# A minibinder against a probable nicotinate-nucleotide adenylyltransferase

The starting design was a three-helix minibinder whose helices gathered around a phenylalanine of the target, a probable nicotinate-nucleotide adenylyltransferase from the Microgenomates group. All structures and effects described here came from computation, not experiment.

Target: MNITVFGGAFDPPHLGHLAVTRALLEQKLADEVWLLPVKIHAFEKNLSNEQHRLAMLELIHSPQTRIEVAELEQTGVNYTYKTLVALAAKHPEQTFSFVVGSDNLKQFHRWDEYEALIARFPFFIYPRAGYPLEPLYQNMRVIPHVQPVQVSSTQVRERVAAGTSISDLVHPLVERYIQDHTLYVGTAYIDKSSQRSR

Starting design: SLDEKYEALVAAKEELQKKMQEAEDDFGGGRGKDAAEIEELAEAYRALKKKYEEGKATPEEVAELERRLDDFAKRLDQ

This is the structural model for those sequences.
Amino acid sequence: MNITVFGGAFDPPHLGHLAVTRALLEQKLADEVWLLPVKIHAFEKNLSNEQHRLAMLELIHSPQTRIEVAELEQTGVNYTYKTLVALAAKHPEQTFSFVVGSDNLKQFHRWDEYEALIARFPFFIYPRAGYPLEPLYQNMRVIPHVQPVQVSSTQVRERVAAGTSISDLVHPLVERYIQDHTLYVGTAYIDKSSQRSR
Amino acid sequence: SLDEKYEALVAAKEELQKKMQEAEDDFGGGRGKDAAEIEELAEAYRALKKKYEEGKATPEEVAELERRLDDFAKRLDQ
């Protein structure tokens, strides 16, 4: 099968993530999409954050998607090349591709082993508003027929902190989960502090 | 004083976190060459915070980590 790996923080997952996943599957660019949550290393310990991100991903996955926890289970730093090599070795019958937003293109050359990574694994690029579709390496392909994604997880977290609706940004089950667990509300005090004259 | 140096450390940590969030919020972790240094600094901060809360941190340790965070943040601005 052709599997596209979708790496991200998913903190929280949002409608942009769903739209990209749908485009890959409906256009038959992938047979399955594997959602690959990355470690987030905050200066504060955040074990409950990983559990919440996984729970929200479980709310939105489908028979054509899989939640791949390989990077959460690793010790140390996650690197995409190492992860994809390990997945390919574990699943020799599968063909792996990777999907990233256009916000990653400018600094893609800073990725660990980026030349080997792009030489071995095809990349799909989804357009993100405000981020040019350049540079494109030889093995990169823009997903056709996708409107530029404007939503971001930062936007979702900021709206929750401000007490404004997120219904237009996230799946309804994710919205309910965020509310039920009071996620992201602490950000409001940090944002107000950073706006003060200091 | 130790408490003043700790406040400076917290401010340096918050500034670095803000830079990281503004640049790479959805896709930054674990992919760039800087990821190992970020993880090392975050670990050091958590360990020193614990020592400070236990009354075991020194002003020299706090000032040194604050300097490391500032230096890293400046390198990210390139």
């Amino acid at each position: 099968m052709n599997i596209t790996v979708f790496g991200g923080a998913f903190d929280p997952p949002h409608l942009g993530h769903l739209a990209v996943t749908r485009a890959l599957l409906e256009q038959k660019l992938a047979d399955e999409v594997w959602l690959l949550p990355v470690k987030i290393h905050a200066f504060e310990k955040n074990l409950s954050n990983e559990q919440h991100r996984l729970a929200m991903l479980e709310l939105i996955h489908s028979p054509q998607t899989r939640i791949e926890v390989a990077e959460l289970e690793q010790t140390g730093v996650n690197y995409t090349y190492k992860t994809l090599v390990a997945l390919a070795a574990k699943h020799p019958e599968q063909t792996f591709s990777f999907v990233v937003g256009s916000d990653n293109l400018k600094q893609f050359h800073r990725w660990d082993e980026y030349e080997a990574l792009i030489a071995r694994f095809p990349f799909f690029i989804y357009p993100r508003a405000g981020y040019p579709l350049e540079p494109l390496y030889q093995n990169m392909r823009v997903i056709p027929h996708v409107q530029p994604v404007q939503v971001s997880s930062t936007q979702v977290r900021e709206r929750v902190a401000a007490g404004t609706s997120i219904s237009d940004l996230v799946h309804p089950l994710v919205e309910r989960y965020i509310q039920d667990h009071t996620l992201y509300v602490g950000t409001a005090y940090i944002d107000k502090s950073s706006q003060r004259s200091r | 004083s130790l408490d003043e140096k700790y406040e400076a450390l917290v401010a340096a940590k918050e500034e670095l976190q803000k830079k990281m969030q503004e640049a790479e919020d959805d896709f930054g972790g674990g992919r760039g060459k800087d990821a190992a240094e970020i993880e090392e600094l975050a670990e050091a901060y958590r360990a020193l915070k614990k020592k400070y809360e236990e009354g075991k941190a020194t002003p020299e340790e706090v000032a040194e980590l604050e300097r490391r965070l500032d230096d890293f943040a400046k390198r990210l601005d390139q």

Binder K13, L16, A42, Y45, R46 and L69 surrounded target F43. Binder D25, ending helix 1, engaged target T154 and R157, and the following loop reached target R128 and R110 to D112.

## The helices and their connecting loop

The first variant changed E to A at position 39 and Y to D at 45, residues that had hydrogen-bonded to target H41 and lain against F43, respectively. The pair was predicted to be tolerated, with little net change, and the starting design remained the working design. The pose shifted and A39 lost the bond, though D45 still met target F43.

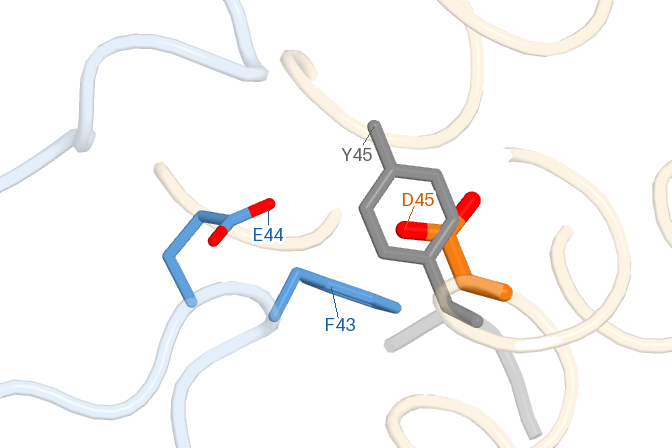
Y to D at position 45 beside target F43 and E44, with the old side chain gray, the new one orange and target residues blue. Dashes in these pictures mark polar contacts in a single prediction; a bond that most other predictions lack is treated as absent in the text.

Next came K to R at position 13 and G to K at 32. K13 had contacted target F43 and paired with E44, while G32 only grazed R110 and its neighbors. Predicted affinity hardly moved, and neither mutation was kept. R13 lost the salt bridge and K32 approached the like-charged target R110, costs perhaps offset by the shifted pose.

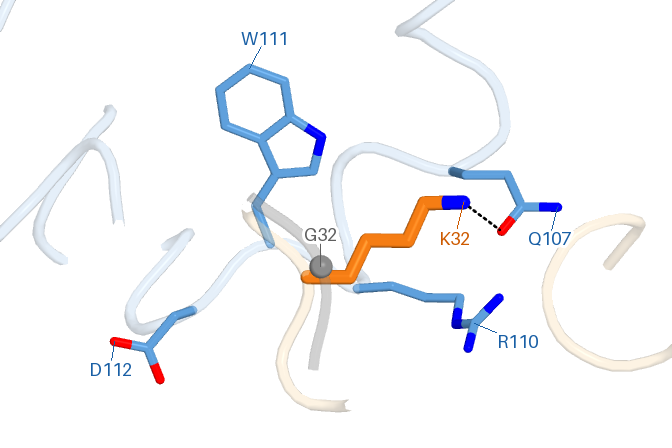
G to K at position 32, with target Q107, R110, W111 and D112.

D to S at position 26 replaced a loop residue salt-bridged to target R128. This was predicted to be advantageous and entered the working design. Serine made little contact, but the pose shifted and binder F27 reached target F6 and H14. A small, neutral residue probably let the loop settle better.

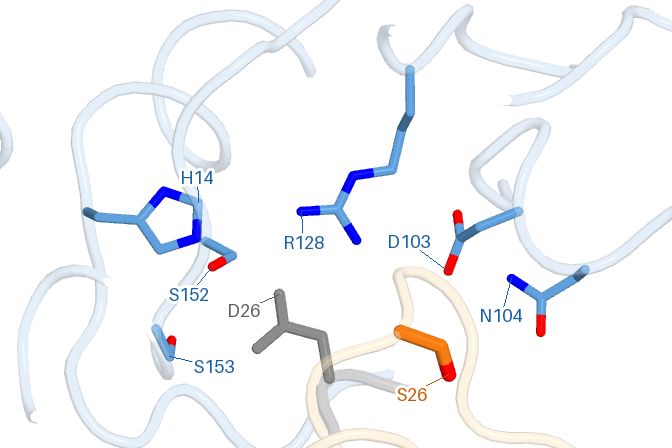
D to S at position 26, with target D103, N104 and R128.

R to E at position 31 came with A to I at 42. R31 had touched target K39, Y79 and D112, and A42 had met F43. Predicted affinity was higher, and both were carried forward. E31 hydrogen-bonded to target H41 and contacted V77 and Y79, while the larger I42 covered H41, A42 and F43. Either could explain the gain.

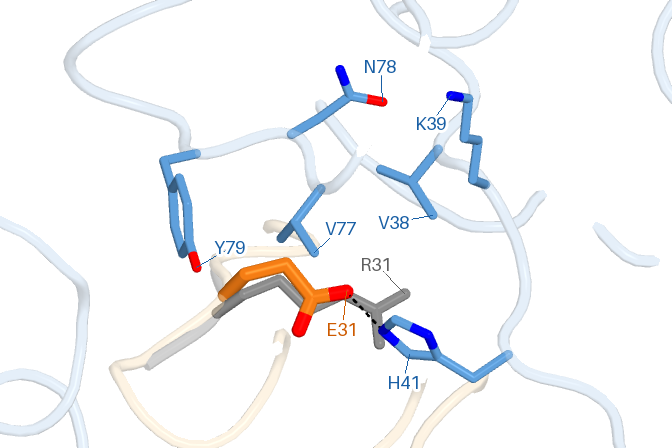
R to E at position 31, with target H41, V77 and Y79.

## Around target H41 and F43

One variant combined E to N at position 22, A to E at 36, E to R at 39 and R to T at 46. E22 and A36 had made only glancing contacts, E39 had bonded to target H41, and R46 to the backbone of A42 and F43. The set was expected to hurt badly and was dropped. N22 gained a bond to target T154, but the bonds from positions 39 and 46 vanished, a plausible cause.

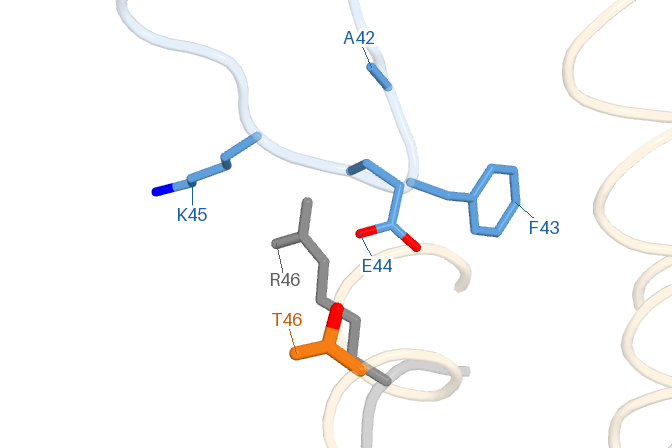
R to T at position 46, with target A42 through K45.

L to N at position 16 altered a leucine resting against target F43. Predicted affinity was far lower, and leucine stayed. The variant could not be placed reliably on the target. A polar amide probably suited neither the aromatic ring nor the binder's own helix packing.

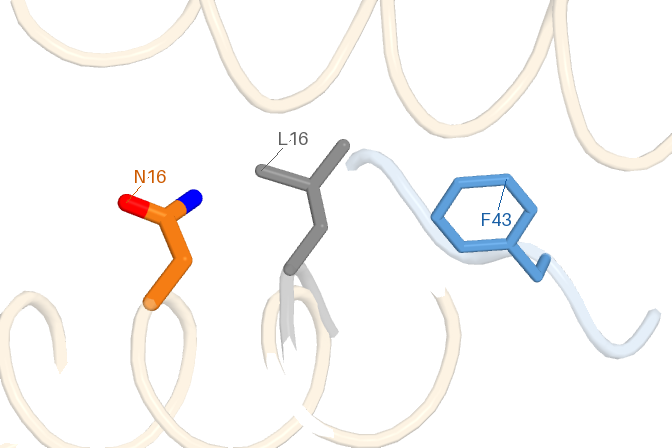
L to N at position 16 near target F43, with the variant laid onto the earlier pose.

## The target pocket and its rim

The next mutations were D to F at position 25, F to A at 27, D to E at 34 and Q to M at 78. D25 had bonded to target S153, T154 and R157, and F27 had filled a pocket including F6, H14, H17 and V20. D34 had paired with target R110, which Q78 merely brushed. The combination was predicted to be severely damaging and was discarded. E34 kept its salt bridge, but F25 and M78 made no lasting contact and A27 left the pocket, so the losses at 25 and 27 probably mattered most.

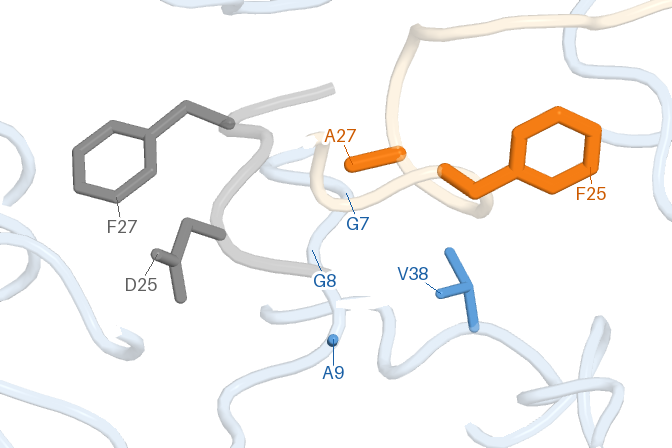
F to A at position 27 and D to F at 25, with target G7, G8, A9 and V38 and the old binder laid onto the new pose.

M to I at position 20 was paired with A to E at 36. M20 had lain against target H41 and F43, while A36 skimmed V77 and Y79. These mutations were expected to help and joined the working design. E36 met target V77 and bonded to Y79. I20 made less contact, perhaps leaving room for the new bonds from binder Q17 and E24 to the target H41 backbone.

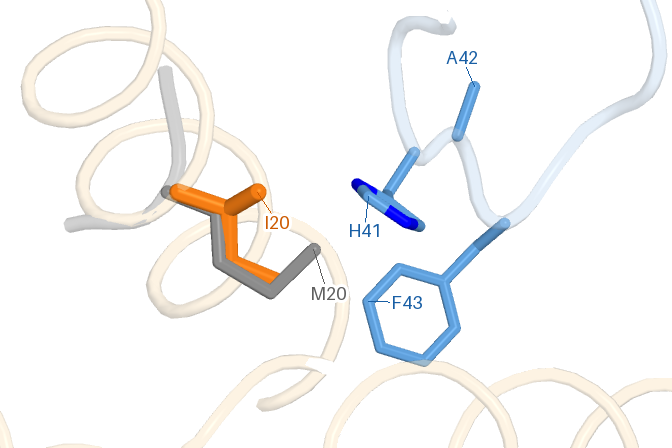
M to I at position 20, with target H41, A42 and F43.

F to E at position 27 and R to F at 46 replaced the pocket residue and the arginine holding the backbone of target A42 and F43. Predicted affinity fell sharply, and both were rejected. E27 bonded to target H17, Y126 and R128 but lost most of the ring's contacts, and F46 touched F43 without hydrogen bonding. The new polar contacts apparently could not repay these losses.

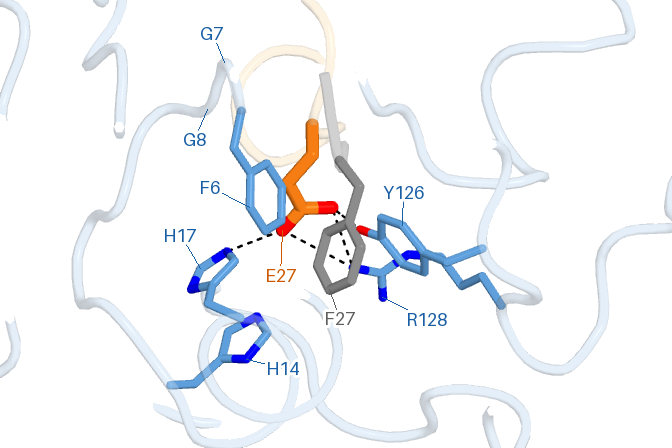
F to E at position 27, with target F6, H17, Y126 and R128.

## The periphery and the loop

E to D at position 14 and L to F at 76 involved residues with no persistent target contact. The pair was predicted to be advantageous and was retained. Neither new residue reached the target, although binder Y45 gained a bond to target E44. The contacts gave no clear explanation.

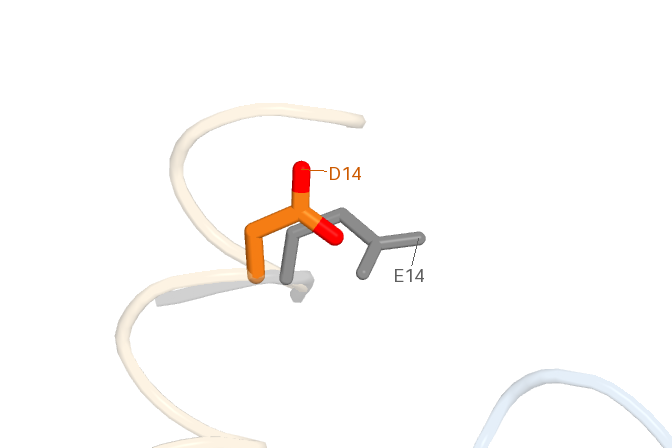
E to D at position 14, with no target residue close enough to draw.

Another variant changed S to V at position 26, F to A at 27, E to Q at 39 and R to H at 46. S26 had sat loosely near target N104 and F27 in the pocket, while E39 met H41 and R46 bonded to A42 and F43. It was expected to hurt greatly and was set aside. V26 contacted target D103 and N104, but Q39 loosened from H41 and H46 kept only the F43 bond. A27 vacated the pocket, probably the largest cost.

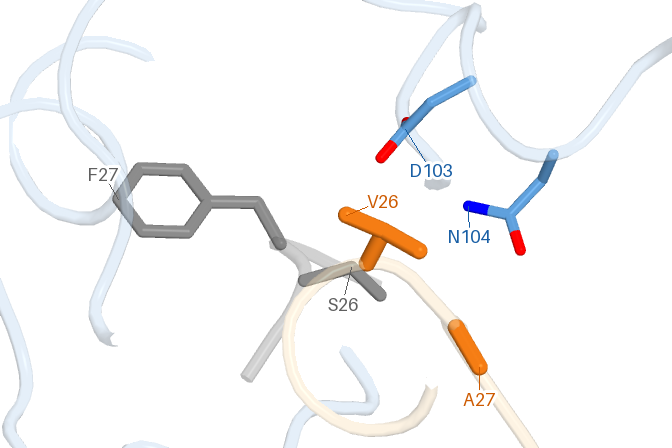
F to A at position 27 and S to V at 26, with target D103 and N104 and the old binder laid onto the new pose.

A to K at positions 11 and 12, G to R at 30 and P to E at 59 all affected residues without regular target contact. Predicted affinity rose, and all four were adopted. None engaged the target afterward, though binder G29 gained a backbone bond to target N104. An indirect effect on the binder's shape was possible, but the cause remained unclear.

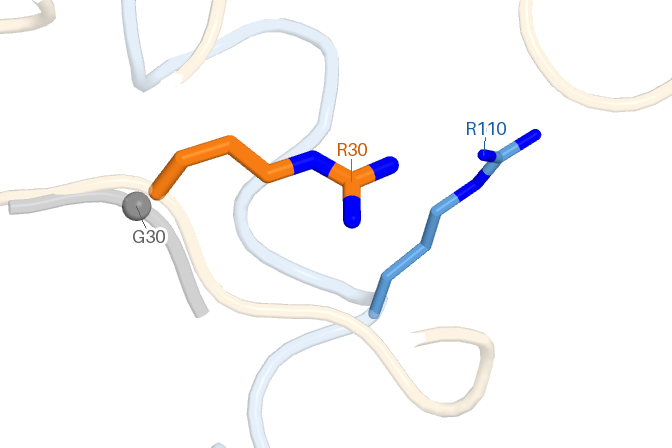
G to R at position 30, with target R110.

## The target backbone near F43 and the S153 helix

R to V at position 46 altered, on its own, the residue bonded to target A42 and F43 and lying along K45. The mutation was predicted to be damaging, so arginine stayed. Valine scarcely reached target F43. Arginine's length and backbone bonds apparently outweighed any repulsion from target K45, consistent with the other replacements here.

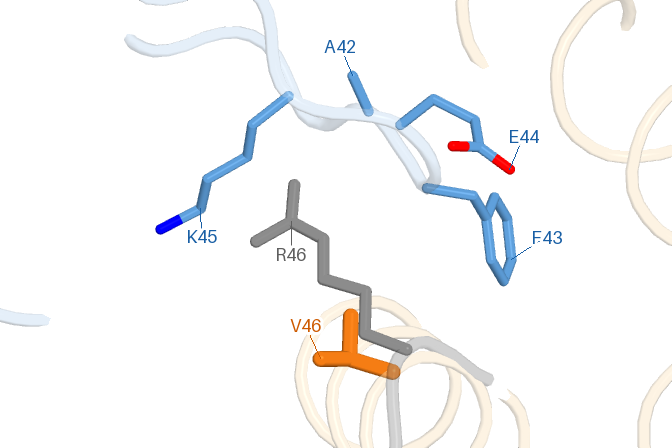
R to V at position 46, with target A42 through K45.

E to I at position 22, E to A at 24, D to E at 25 and F to L at 27 came together. E22 had sat near the like-charged target E158, E24 had bonded to H41, D25 to T154 and R157, and F27 had occupied the pocket. Predicted affinity was lower, and the working design stood. In a shifted pose, A24 lost its bonds, E25 kept target T154 but lost R157, and L27 moved toward F98 and W111. Even the conservative swaps seemed to disturb the fit.

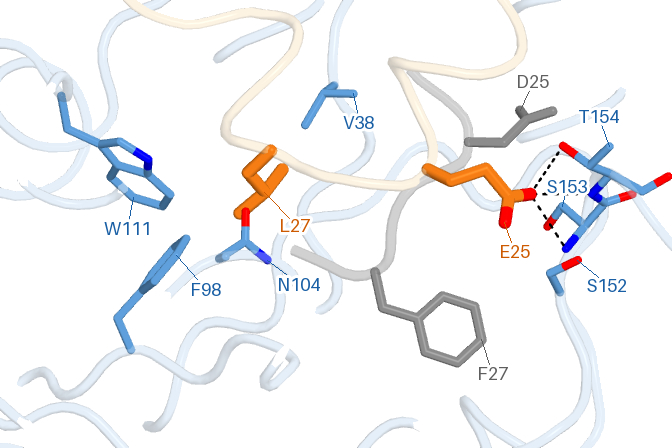
F to L at position 27 and D to E at 25, with target F98, W111 and T154 and the old binder laid onto the new pose.

E to N at position 22 returned alongside R to F at 75, changing residues near target E158 and R110, respectively. The pair was expected to hurt and was not kept. N22 again bonded to target T154, and F75 stayed peripheral. Bonds from binder E24 to target H41 and from binder S26 to target N104 were lost, which may have outweighed the gains.

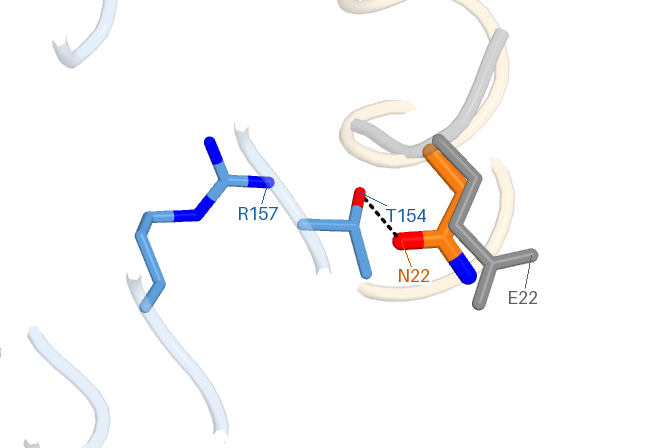
E to N at position 22, with target T154 and R157.

K to E at position 18 accompanied S to D at 26. K18 had grazed target E158, and S26 now bonded to N104. Predicted affinity was much lower, and both were abandoned. The pose shifted, E18 made no lasting contact, and D26 lost the bond without regaining its salt bridge. Aspartate may have been unwelcome beside the acidic target D103, in keeping with the earlier gain from serine.

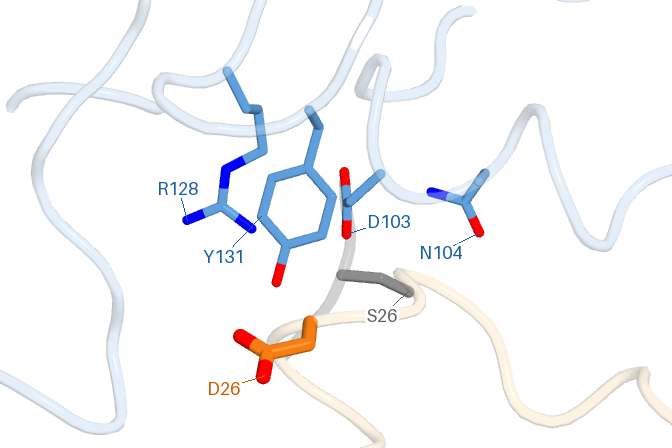
S to D at position 26, with target D103, N104, R128 and Y131.

D to W at position 25 and A to R at 35 replaced residues contacting target T154 and R157, and V77, respectively. The variant was predicted to be highly damaging and was discarded. R35 added contact with target H41, but W25 lay against G8 and W111 in a shifted pose. The bulky ring could not reproduce aspartate's polar network, the likely cause.

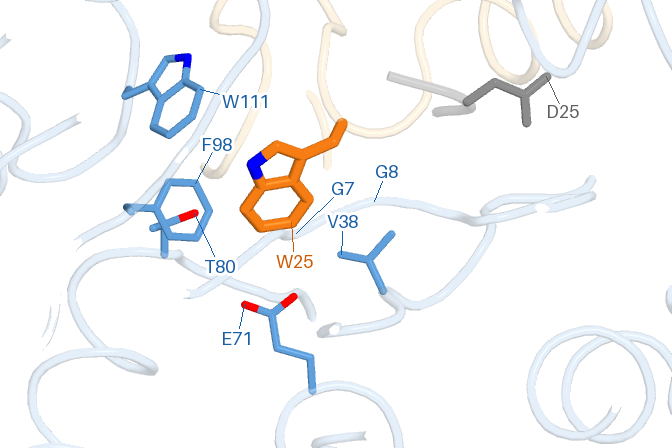
D to W at position 25, with target G8 and W111 and the old binder laid onto the new pose.

## What the target wants

The best design emerged from the variant mutated at positions 11, 12, 30 and 59. It also carried D14, I20, S26, E31, E36, I42 and F76, and its predicted affinity was far higher than at the start, with a confidently modelled interface.

Final design: SLDEKYEALVKKKDELQKKIQEAEDSFGGREGKDAEEIEELIEAYRALKKKYEEGKATEEEVAELERRLDDFAKRFDQ

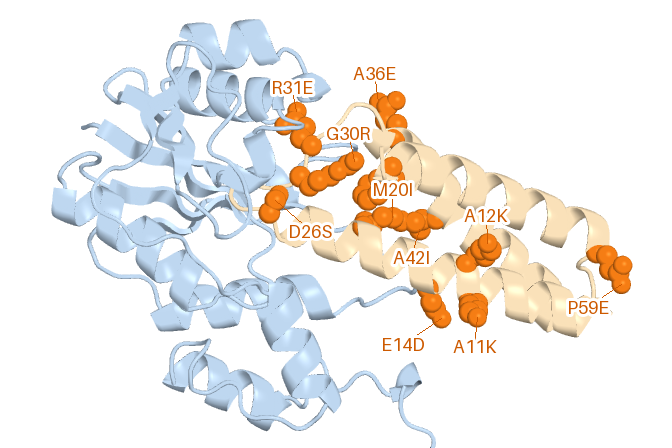
The final complex, with the target pale blue, the binder pale orange and side chains differing from the start as orange spheres.

The predictions favored a hydrophobic collar around target F43, including binder L16 and I42, with R46 bonding to the adjacent target backbone. At the pocket they favored a short acid at binder position 25 for target T154 and R157, a small neutral residue at 26, and phenylalanine at 27. Binder E24, E31 and E36 lined the target surface from H41 to T80.

Single mutations argued against asparagine at binder position 16, valine at 46 and aspartate at 26. The predictions also disfavored bulky aromatics at 25 and smaller or charged residues at 27, although those mutations always came with others.